The starting design is an antibody Fv set against the Secretion system C-terminal sorting domain-containing protein from Allomuricauda.

Target: MKKIYFVLLMALPLFSYGQDLVTVNNEPVQELKGFKMYPNPAYGSEVYITTETNGTKDVKVYDVFGEVVLTKRISTNTLDISRLVPGVYVLQVTERKKTMTRKLVVK

Starting design: VH: QVQLVQSGAEVKKPGSSVKVSCKASGGTYTNYIISWVRQAPGQGLEYLGWIRPTTGSTKYNEKFKGRVTITADKSTSTAYMELSSLRSEDTAVYYCARLDENLEEFGVTFYWGQGTMVTVSS VL: DVVMTQSPLSLPVTLGQPASISCRSSQSFPEDIAEFYMYWFQQRPGQSPRRLIYKVSTLDSGVPDRFSGSGSGTDFTLKISRVEAEDVGVYYCMQLLQFPWTFGQGTKLEIK

Predicted structure:
Amino acid sequence: MKKIYFVLLMALPLFSYGQDLVTVNNEPVQELKGFKMYPNPAYGSEVYITTETNGTKDVKVYDVFGEVVLTKRISTNTLDISRLVPGVYVLQVTERKKTMTRKLVVK
Amino acid sequence: QVQLVQSGAEVKKPGSSVKVSCKASGGTYTNYIISWVRQAPGQGLEYLGWIRPTTGSTKYNEKFKGRVTITADKSTSTAYMELSSLRSEDTAVYYCARLDENLEEFGVTFYWGQGTMVTVSS
Amino acid sequence: DVVMTQSPLSLPVTLGQPASISCRSSQSFPEDIAEFYMYWFQQRPGQSPRRLIYKVSTLDSGVPDRFSGSGSGTDFTLKISRVEAEDVGVYYCMQLLQFPWTFGQGTKLEIK
């Protein structure tokens, strides 16, 4: 599976651990088949995250400064974002040990 | 329209502390951070840390390992950076910088203070 | 720490000639989010830095179109198509990927 951006290199030890966006993503990204996240931009209190598997997902949301602002395990396809102020976020979704990252714009 | 005004220049002895203030005014975005950057004479820019005033959350450059404390007072819209155990190598201009997310630009907007010269000499 | 390495560090240029500044990152910028994390700053003599370019290639308000930015991954470039006297100063690339956020060493542009 071709990696996608946020985790480009499996073999490179690149960033220290912490709240920084890129420290968790220097490994190759394994794609989640059929990944969709909508609406984006989000104007309401929810976004929908679907995959071919539609299994339980671990979601981390980072703000643009690298701080984790939401951590949630969802067993449905719905992520409650009502706590997020308007801004740009990076969403990291893990399902069955595969991870996808995606920009989320909250308006 | 965002403006940052810093406290005046300081001359300090080695081993002492300095506390620089940064008063922010203007702007409509509330979830910003106030960060601190320094520049030694004739040298580049180096981050010390930041604070998010709405939550009090901070981040520090480990290079300064416990010598830097960043605080904020929301009621006065003022952030502070305190550097302790001063050494001659800490002689620099210290800038505060406010970082706003800007949804119209989809980027980070930087607003810089005028800088505060801190001179550490025996 | 992510290291930002600029070349050249000193850049004397004849008025009206092009200038080019390279910035290499020790870490790759992910393509879909690089737009938030790669910046160029200009610092004129005696002044605070100012944002010149954000999102790799977007000129800040009031920046003349003779400036351009480009790049991806680890390699980024700032170009001035025709240097003018007002362009004198130090230019910094900067990353917001990982704290501590780091600047390149700076490139001092001078008119020769």
């Amino acid at each position: 599976m071709k990696k996608i951006y946020f985790v480009l290199l499996m073999a490179l030890p690149l960033f220290s651990y912490g709240q920084d966006l890129v420290t968790v993503n220097n490994e190759p990204v394994q794609e989640l088949k059929g990944f969709k996240m909508y609406p984006n931009p989000a104007y309401g209190s929810e976004v929908y995250i679907t995959t071919e598997t539609n299994g339980t997902k671990d979601v981390k949301v980072y703000d643009v400064f690298g701080e984790v602002v939401l951590t949630k395990r969802i067993s449905t396809n719905t992520l409650d974002i009502s706590r997020l102020v308007p801004g740009v976020y990076v969403l990291q979704v893990t399902e069955r040990k595969k991870t996808m990252t995606r920009k989320l714009v909250v308006k | 329209q965002v403006q940052l005004v810093q406290s005046g220049a300081e001359v300090k002895k080695p081993g002492s502390s300095v506390k620089v203030s940064c008063k922010a005014s203007g702007g409509t975005y509330t979830n910003y951070i106030i960060s601190w950057v320094r520049q030694a004479p004739g040298q580049g820019l180096e981050y010390l840390g930041w604070i998010r005033p709405t939550t009090g959350s901070t981040k520090y450059n480990e290079k300064f390992k416990g010598r830097v404390t960043i605080t904020a007072d929301k009621s006065t819209s003022t952030a502070y950076m305190e550097l302790s155990s001063l050494r001659s190598e800490d002689t620099a201009v210290y800038y505060c910088a406010r970082l706003d997310e800007n949804l119209e630009e989809f980027g980070v907007t930087f607003y810089w203070g005028q800088g505060t010269m801190v001179t550490v000499s025996s | 720490d992510v290291v930002m390495t600029q070349s050249p560090l000193s850049l004397p240029v004849t008025l009206g000639q092009p200038a080019s500044i390279s910035c290499r990152s020790s870490q790759s910028f992910p393509e879909d989010i690089a737009e938030f994390y790669m910046y160029w700053f200009q610092q004129r003599p005696g002044q605070s830095p100012r944002r010149l370019i954000y999102k790799v290639s977007t000129l800040d308000s009031g920046v003349p179109d003779r400036f351009s930015g480009s790049g991806s991954g680890t390699d980024f470039t700032l170009k001035i198509s025709r240097v003018e006297a007002e362009d004198v100063g130090v230019y910094y690339c900067m990353q917001l990927l990982q704290f501590p956020w780091t600047f390149g060493q700076g490139t001092k542009l001078e008119i020769k």

Numbering runs sequentially along each chain and follows no antibody scheme. The structures are modelled, so read every effect on binding as a prediction, not a measurement.

The Fv closes around a target loop carrying V64 and F65, using heavy-chain I33, L99 and V108 and light-chain Y37 and W101. Heavy-chain R52 pairs with the flanking target acids, D63 and E67. CDR-H3 and CDR-L1 also reach across the target strands bearing V88, V90, K103 and V105. Each round mutates the parent, meaning the best design so far.

## Round 1

The first variant is heavy-chain E101M + light-chain P30G + light-chain Y37F. E101 lies against target V64 and G87 and hydrogen-bonds to the target V88 backbone. Y37 also touches V64, while P30 has no stable contact.

Together, the substitutions are neutral for predicted affinity. The pose shifts, M101 rests on V64 and V88, F37 only grazes V64, and light-chain I33 leaves target V90. The lost contacts seem dispensable or compensated, and the parent stays.

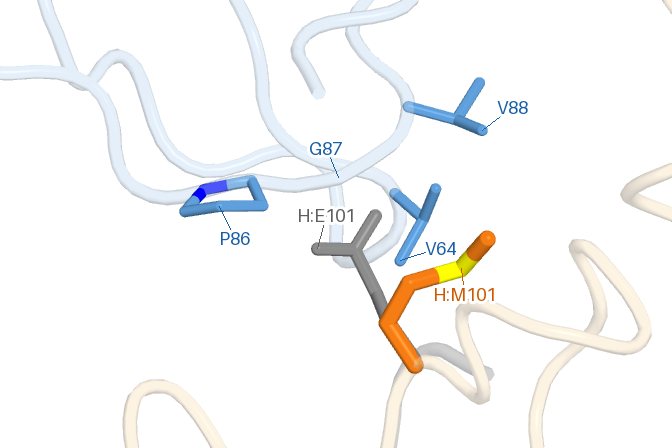
Heavy-chain E101M, with the old side chain gray, the new one orange, and target V64, P86, G87 and V88 blue. Dashes in these pictures mark polar contacts in a single prediction; the text goes by what most predictions agree on, which may be fewer bonds.

## Round 2

Next is heavy-chain Y29K + heavy-chain R52S + light-chain Y37P. R52 forms salt bridges with target D63 and E67, Y37 touches target V64, and Y29 has no regular partner.

The combination is predicted to disfavor binding and is dropped. None of the new residues keeps hold of the target. Lost charge pairing is a plausible cause, though proline may also distort CDR-L1.

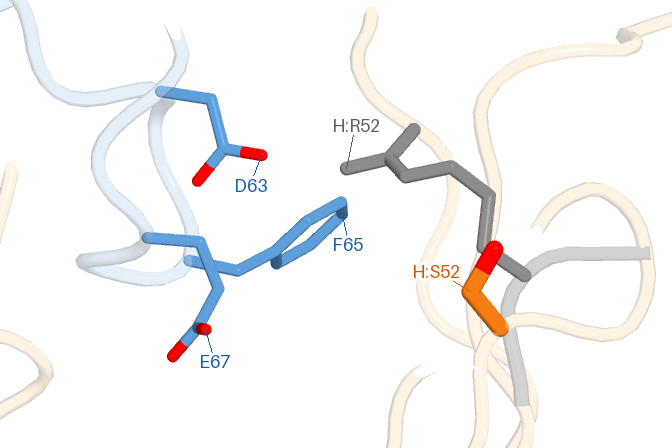
Heavy-chain R52S beside target D63, F65 and E67.

## Round 3

Heavy-chain Y29G + heavy-chain L99K + light-chain I33D replaces the noncontacting Y29, the leucine against target F65 and the isoleucine against target V90.

For predicted binding, this set is very harmful, and it is discarded. No reliable pose emerges, so new contacts cannot be read. Placing charges against hydrophobic surfaces is probably costly, but no single mutation can be blamed.

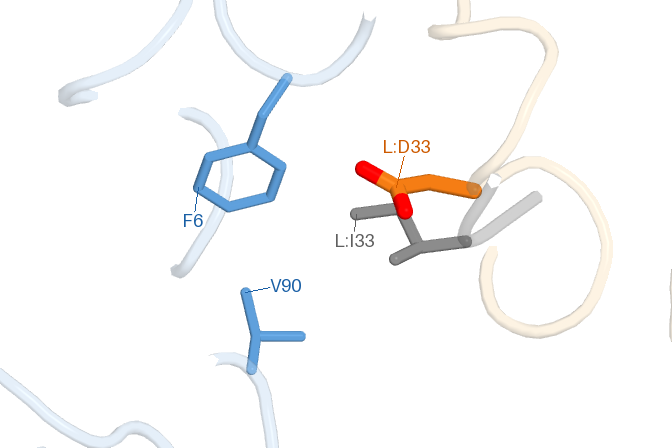
Light-chain I33D, laid onto the parent's pose, with target F6 and V90.

## Round 4

Heavy-chain E101M now comes alone, replacing the glutamate that touches target V64 and G87 and bonds to the V88 backbone.

Computed binding is essentially unaltered, and the parent stays. Methionine lies against the same target residues without the hydrogen bond. Its nonpolar contact may make up the difference.

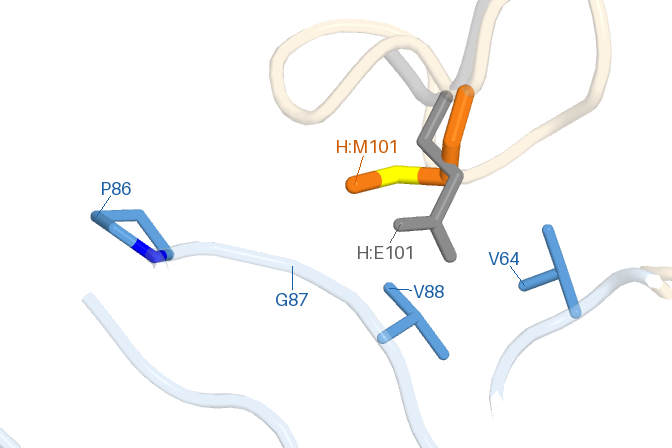
Heavy-chain E101M among target V64, P86, G87 and V88.

## Round 5

Heavy-chain S57R replaces a serine that hydrogen-bonds to target E67.

Introducing it keeps predicted affinity about level, so it is not adopted. Heavy-chain R57 and K59 now form salt bridges with E67, but heavy-chain R52 loses its own, and light-chain Y37 leaves target V64. The acid appears simply to trade partners.

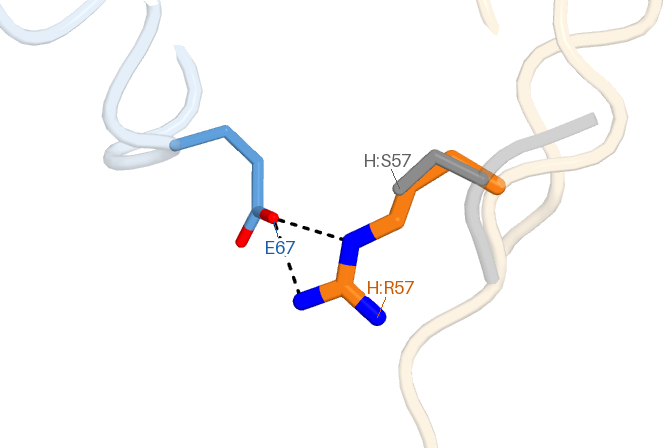
Heavy-chain S57R next to target E67.

## Round 6

In heavy-chain L103M + light-chain D32S + light-chain Y37R, the old residues respectively rest on target P86, brush target T101 and touch target V64.

The predicted binding verdict is steady, and the parent stays. M103 moves to target G87 and V88, S32 settles on T101, and R37 hydrogen-bonds to the target backbone at D63 and V64. Target E67 exchanges heavy-chain R52 and S57 for K59, so gains and losses may cancel.

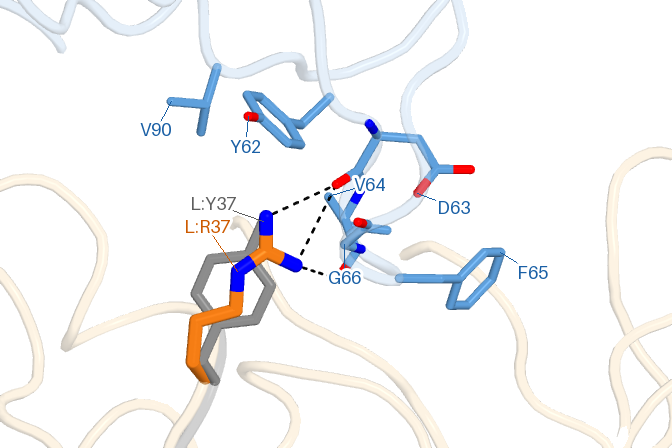
Light-chain Y37R near target D63, V64 and F65, with the parent laid onto the new pose.

## Round 7

This round tries heavy-chain L103Y + light-chain S28G + light-chain F36L. L103 touches target P86, F36 covers target V88 and K103, and S28 has no lasting contact.

The substitutions are neutral for modelled affinity and are not kept. Y103 meets target P86 and G87 and bonds to the P86 backbone. L36 retains the phenylalanine's partners, suggesting that a ring is unnecessary there.

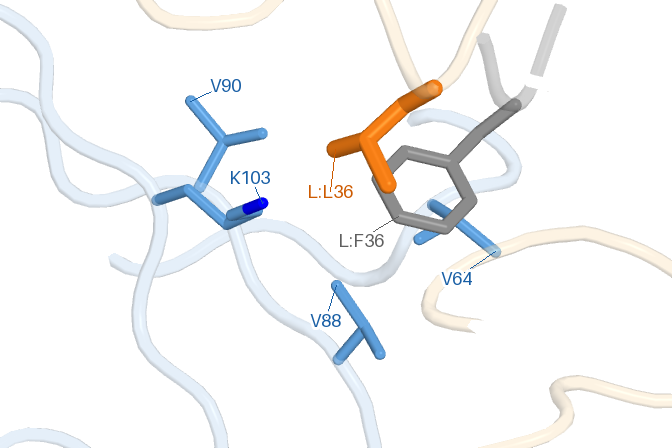
Light-chain F36L with target V64, V88, V90 and K103.

## Round 8

Light-chain F99E changes a CDR-L3 residue with no consistent target contact.

Its predicted influence on binding is neutral, and the parent stays. The glutamate finds no partner either, which probably explains why the charge is tolerated.

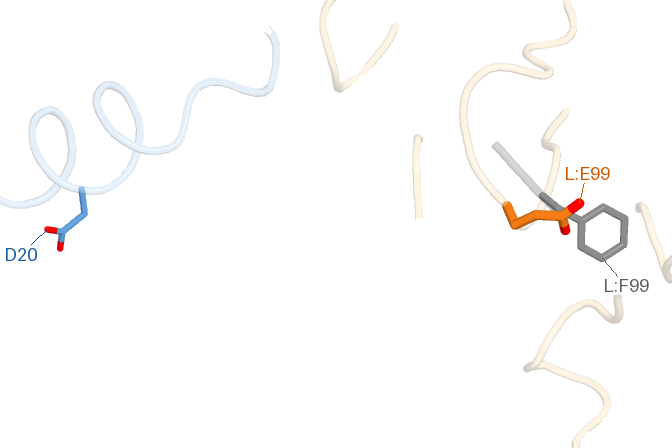
Light-chain F99E with target D20.

## Round 9

Light-chain E31H replaces a CDR-L1 acid that does not reliably reach the target.

For predicted binding, the mutation is inconsequential and is left behind. Histidine also stays unengaged. In the shifted pose, heavy-chain L103 leaves target P86 and light-chain Y37 leaves target V64, hinting that neither contact is critical.

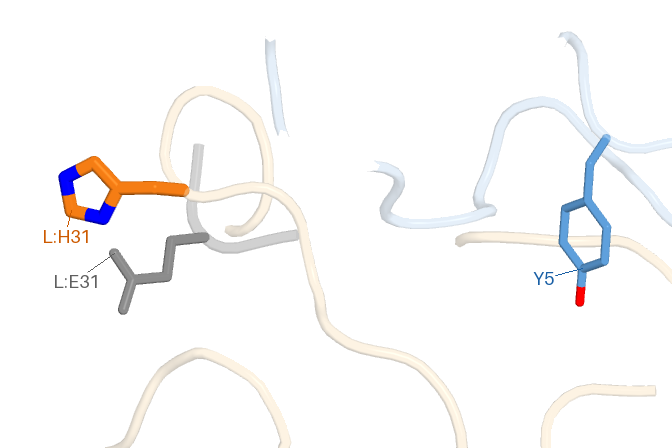
Light-chain E31H with target Y5.

## Round 10

Light-chain L96I alters a CDR-L3 leucine that just grazes target V64.

Computed binding is about the same, so the parent stays. Isoleucine makes an equally faint contact, and light-chain Y37 slips off V64. Moving the side-chain branch seems to add no useful packing.

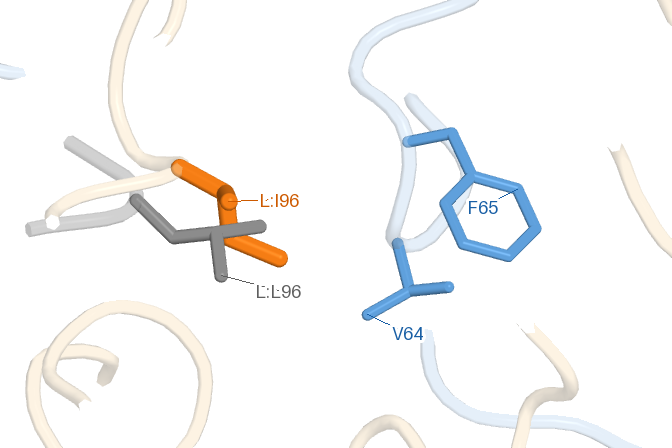
Light-chain L96I near target V64 and F65.

## Round 11

Heavy-chain F106E puts an acid in place of the CDR-H3 ring that lies on target V105.

Introducing it raises predicted affinity, and this variant becomes the parent. E106 touches target V88 and forms a salt bridge with target K103, while light-chain Y37 loses target V64. The likely gain is charge complementarity: a lysine sits among these valines, and glutamate can pair with it while its methylenes still pack.

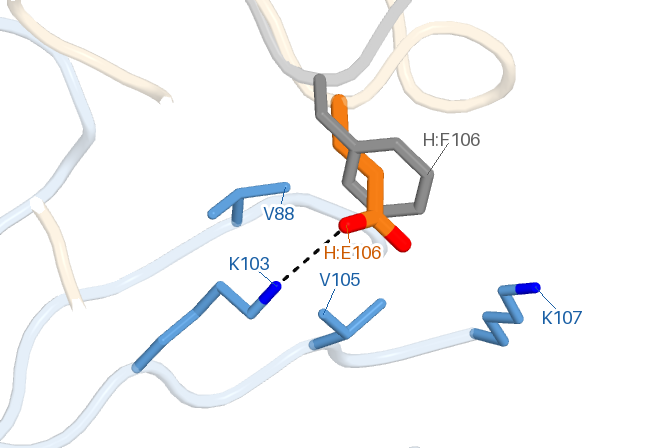
Heavy-chain F106E with target V88, K103, V105 and K107.

## Round 12

The next set is heavy-chain L103I + light-chain F36I + light-chain L97Y. In the current parent, L103 touches target P86 and G87, F36 touches target V88 and K103, and L97 touches target V22.

The combination is predicted to favor binding, and all three mutations carry forward. I103 keeps the same partners, I36 keeps only K103, and Y97 has no persistent contact. Light-chain contacts with target D20 and L21 also disappear. These changes do not explain the gain.

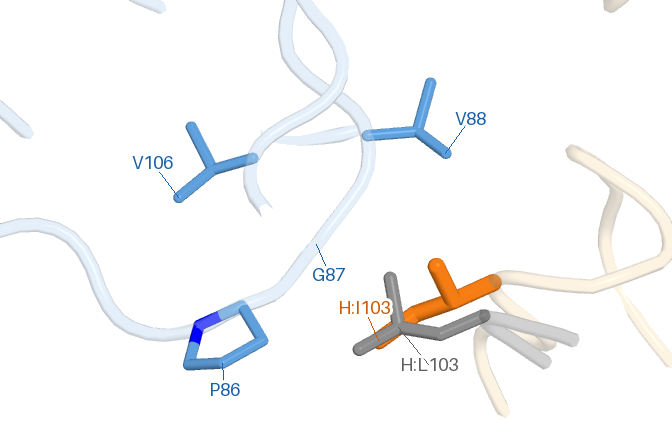
Heavy-chain L103I with target P86, G87, V88 and V106.

## Round 13

Light-chain W101F shrinks the CDR-L3 ring that leans on target F65.

The predicted verdict on binding is steady, and tryptophan stays. Phenylalanine only skims F65, so close contact from this side may matter little while the heavy chain also covers that ring.

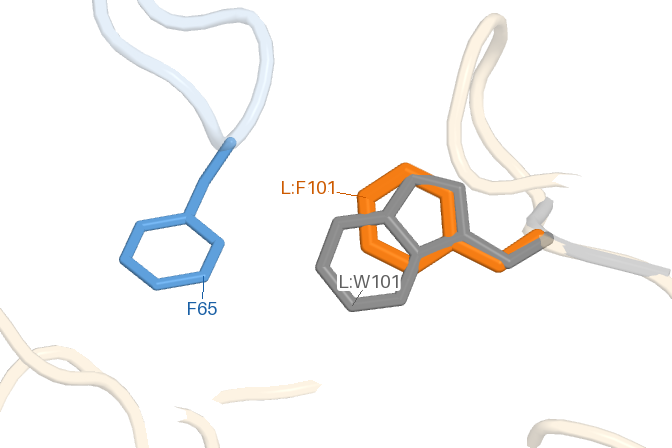
Light-chain W101F beside target F65, with the parent laid onto the new pose.

## Round 14

Heavy-chain I103L restores the original leucine where isoleucine touches target P86 and G87.

The substitution is neutral for predicted affinity, and isoleucine stays. Leucine reaches the same residues. This suggests that the gain in round 12 comes from one or both light-chain mutations.

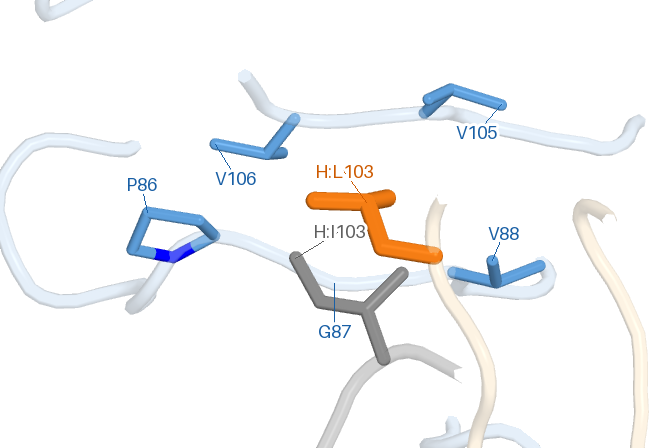
Heavy-chain I103L with target P86, G87, V88, V105 and V106.

## Round 15

Light-chain I36L + Y37R + W101Y changes residues that now touch target K103, V90 and F65, respectively.

The set disfavors binding in the model and is dropped. L36 moves to target V88, R37 bonds to the target backbone at D63 and V64, and Y101 bonds to that of F65. Target E67 again trades heavy-chain R52 and S57 for K59. That exchange brings no net penalty in round 6, so the cause here is unclear.

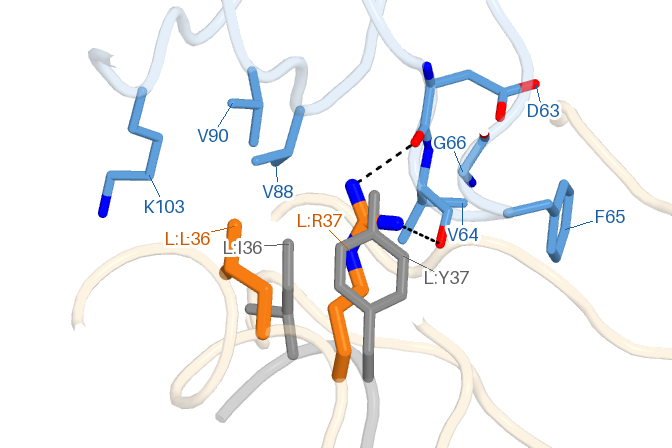
Light-chain Y37R + I36L with target D63, V64, F65, V88, V90 and K103.

## Round 16

Heavy-chain I33V trims a carbon from a CDR-H1 residue pressed against target F65.

For predicted binding, the mutation is beneficial, and it joins the parent. V33 still touches F65, and heavy-chain N31 now does too. Light-chain D32 gains target K103, and light-chain I36 gains target V88. The smaller side chain may let the whole Fv seat more snugly.

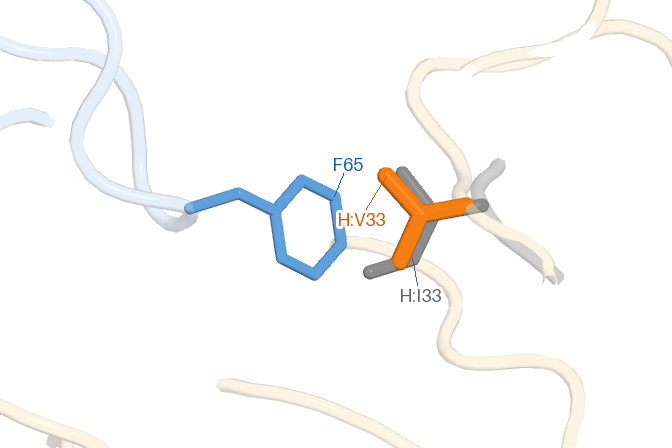
Heavy-chain I33V beside target F65, with the previous parent laid onto the new pose.

## Round 17

Light-chain F99Y adds a hydroxyl to a ring with no stable hold on the target.

Computed binding is effectively unchanged, and the parent stays. Tyrosine remains unengaged, as glutamate does in round 8, consistent with a tolerant position outside the interface.

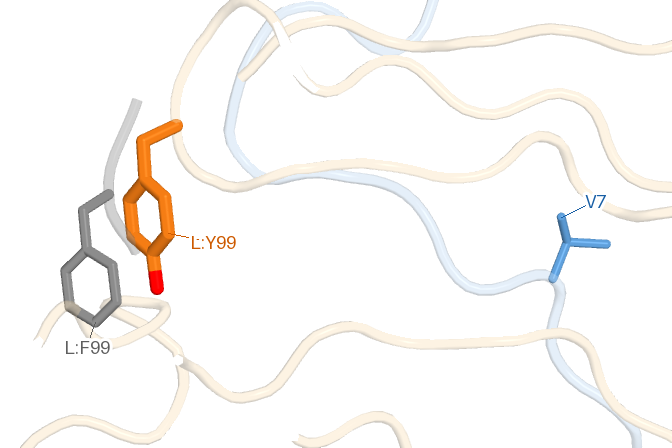
Light-chain F99Y with target V7.

## The final design and what the target wants

The best design is the round 16 variant, carrying heavy-chain I33V + L103I + F106E and light-chain F36I + L97Y. Its predicted binding is far better than the starting design's, and its interface is modelled with confidence.

Final design: VH: QVQLVQSGAEVKKPGSSVKVSCKASGGTYTNYVISWVRQAPGQGLEYLGWIRPTTGSTKYNEKFKGRVTITADKSTSTAYMELSSLRSEDTAVYYCARLDENIEEEGVTFYWGQGTMVTVSS VL: DVVMTQSPLSLPVTLGQPASISCRSSQSFPEDIAEIYMYWFQQRPGQSPRRLIYKVSTLDSGVPDRFSGSGSGTDFTLKISRVEAEDVGVYYCMQLYQFPWTFGQGTKLEIK

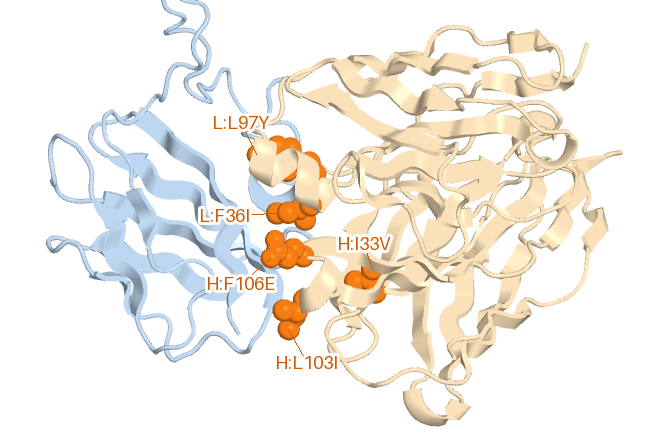
The final complex, with the target pale blue, the binder pale orange, and side chains that differ from the start as orange spheres.

The predictions favor a hydrophobic cradle for target V64 and F65, built from heavy-chain V33, L99 and V108 with light-chain Y37 and W101. Size counts at heavy-chain 33, where valine outranks isoleucine. Alongside, heavy-chain R52 supplies positive charge for target D63 and E67, with heavy-chain W50 and S57 also meeting E67.

On the strands, they favor acids at heavy-chain 106 and light-chain 35 facing target K103, whose backbone also bonds to light-chain D32. Aliphatic side chains at light-chain 33 and 36 suit target V90 and V88. There is more latitude at heavy-chain 101, which accepts glutamate or methionine, at heavy-chain 103, which accepts leucine or isoleucine, and at light-chain 99.

The cautions all come from combined mutations, so they apply to the sets. The predictions argue against charging heavy-chain 99 and light-chain 33, against removing heavy-chain R52 while placing proline at light-chain 37, and against light-chain I36L + Y37R + W101Y. An added hydrogen bond or salt bridge does not by itself improve modelled binding, particularly when existing ones are lost in exchange.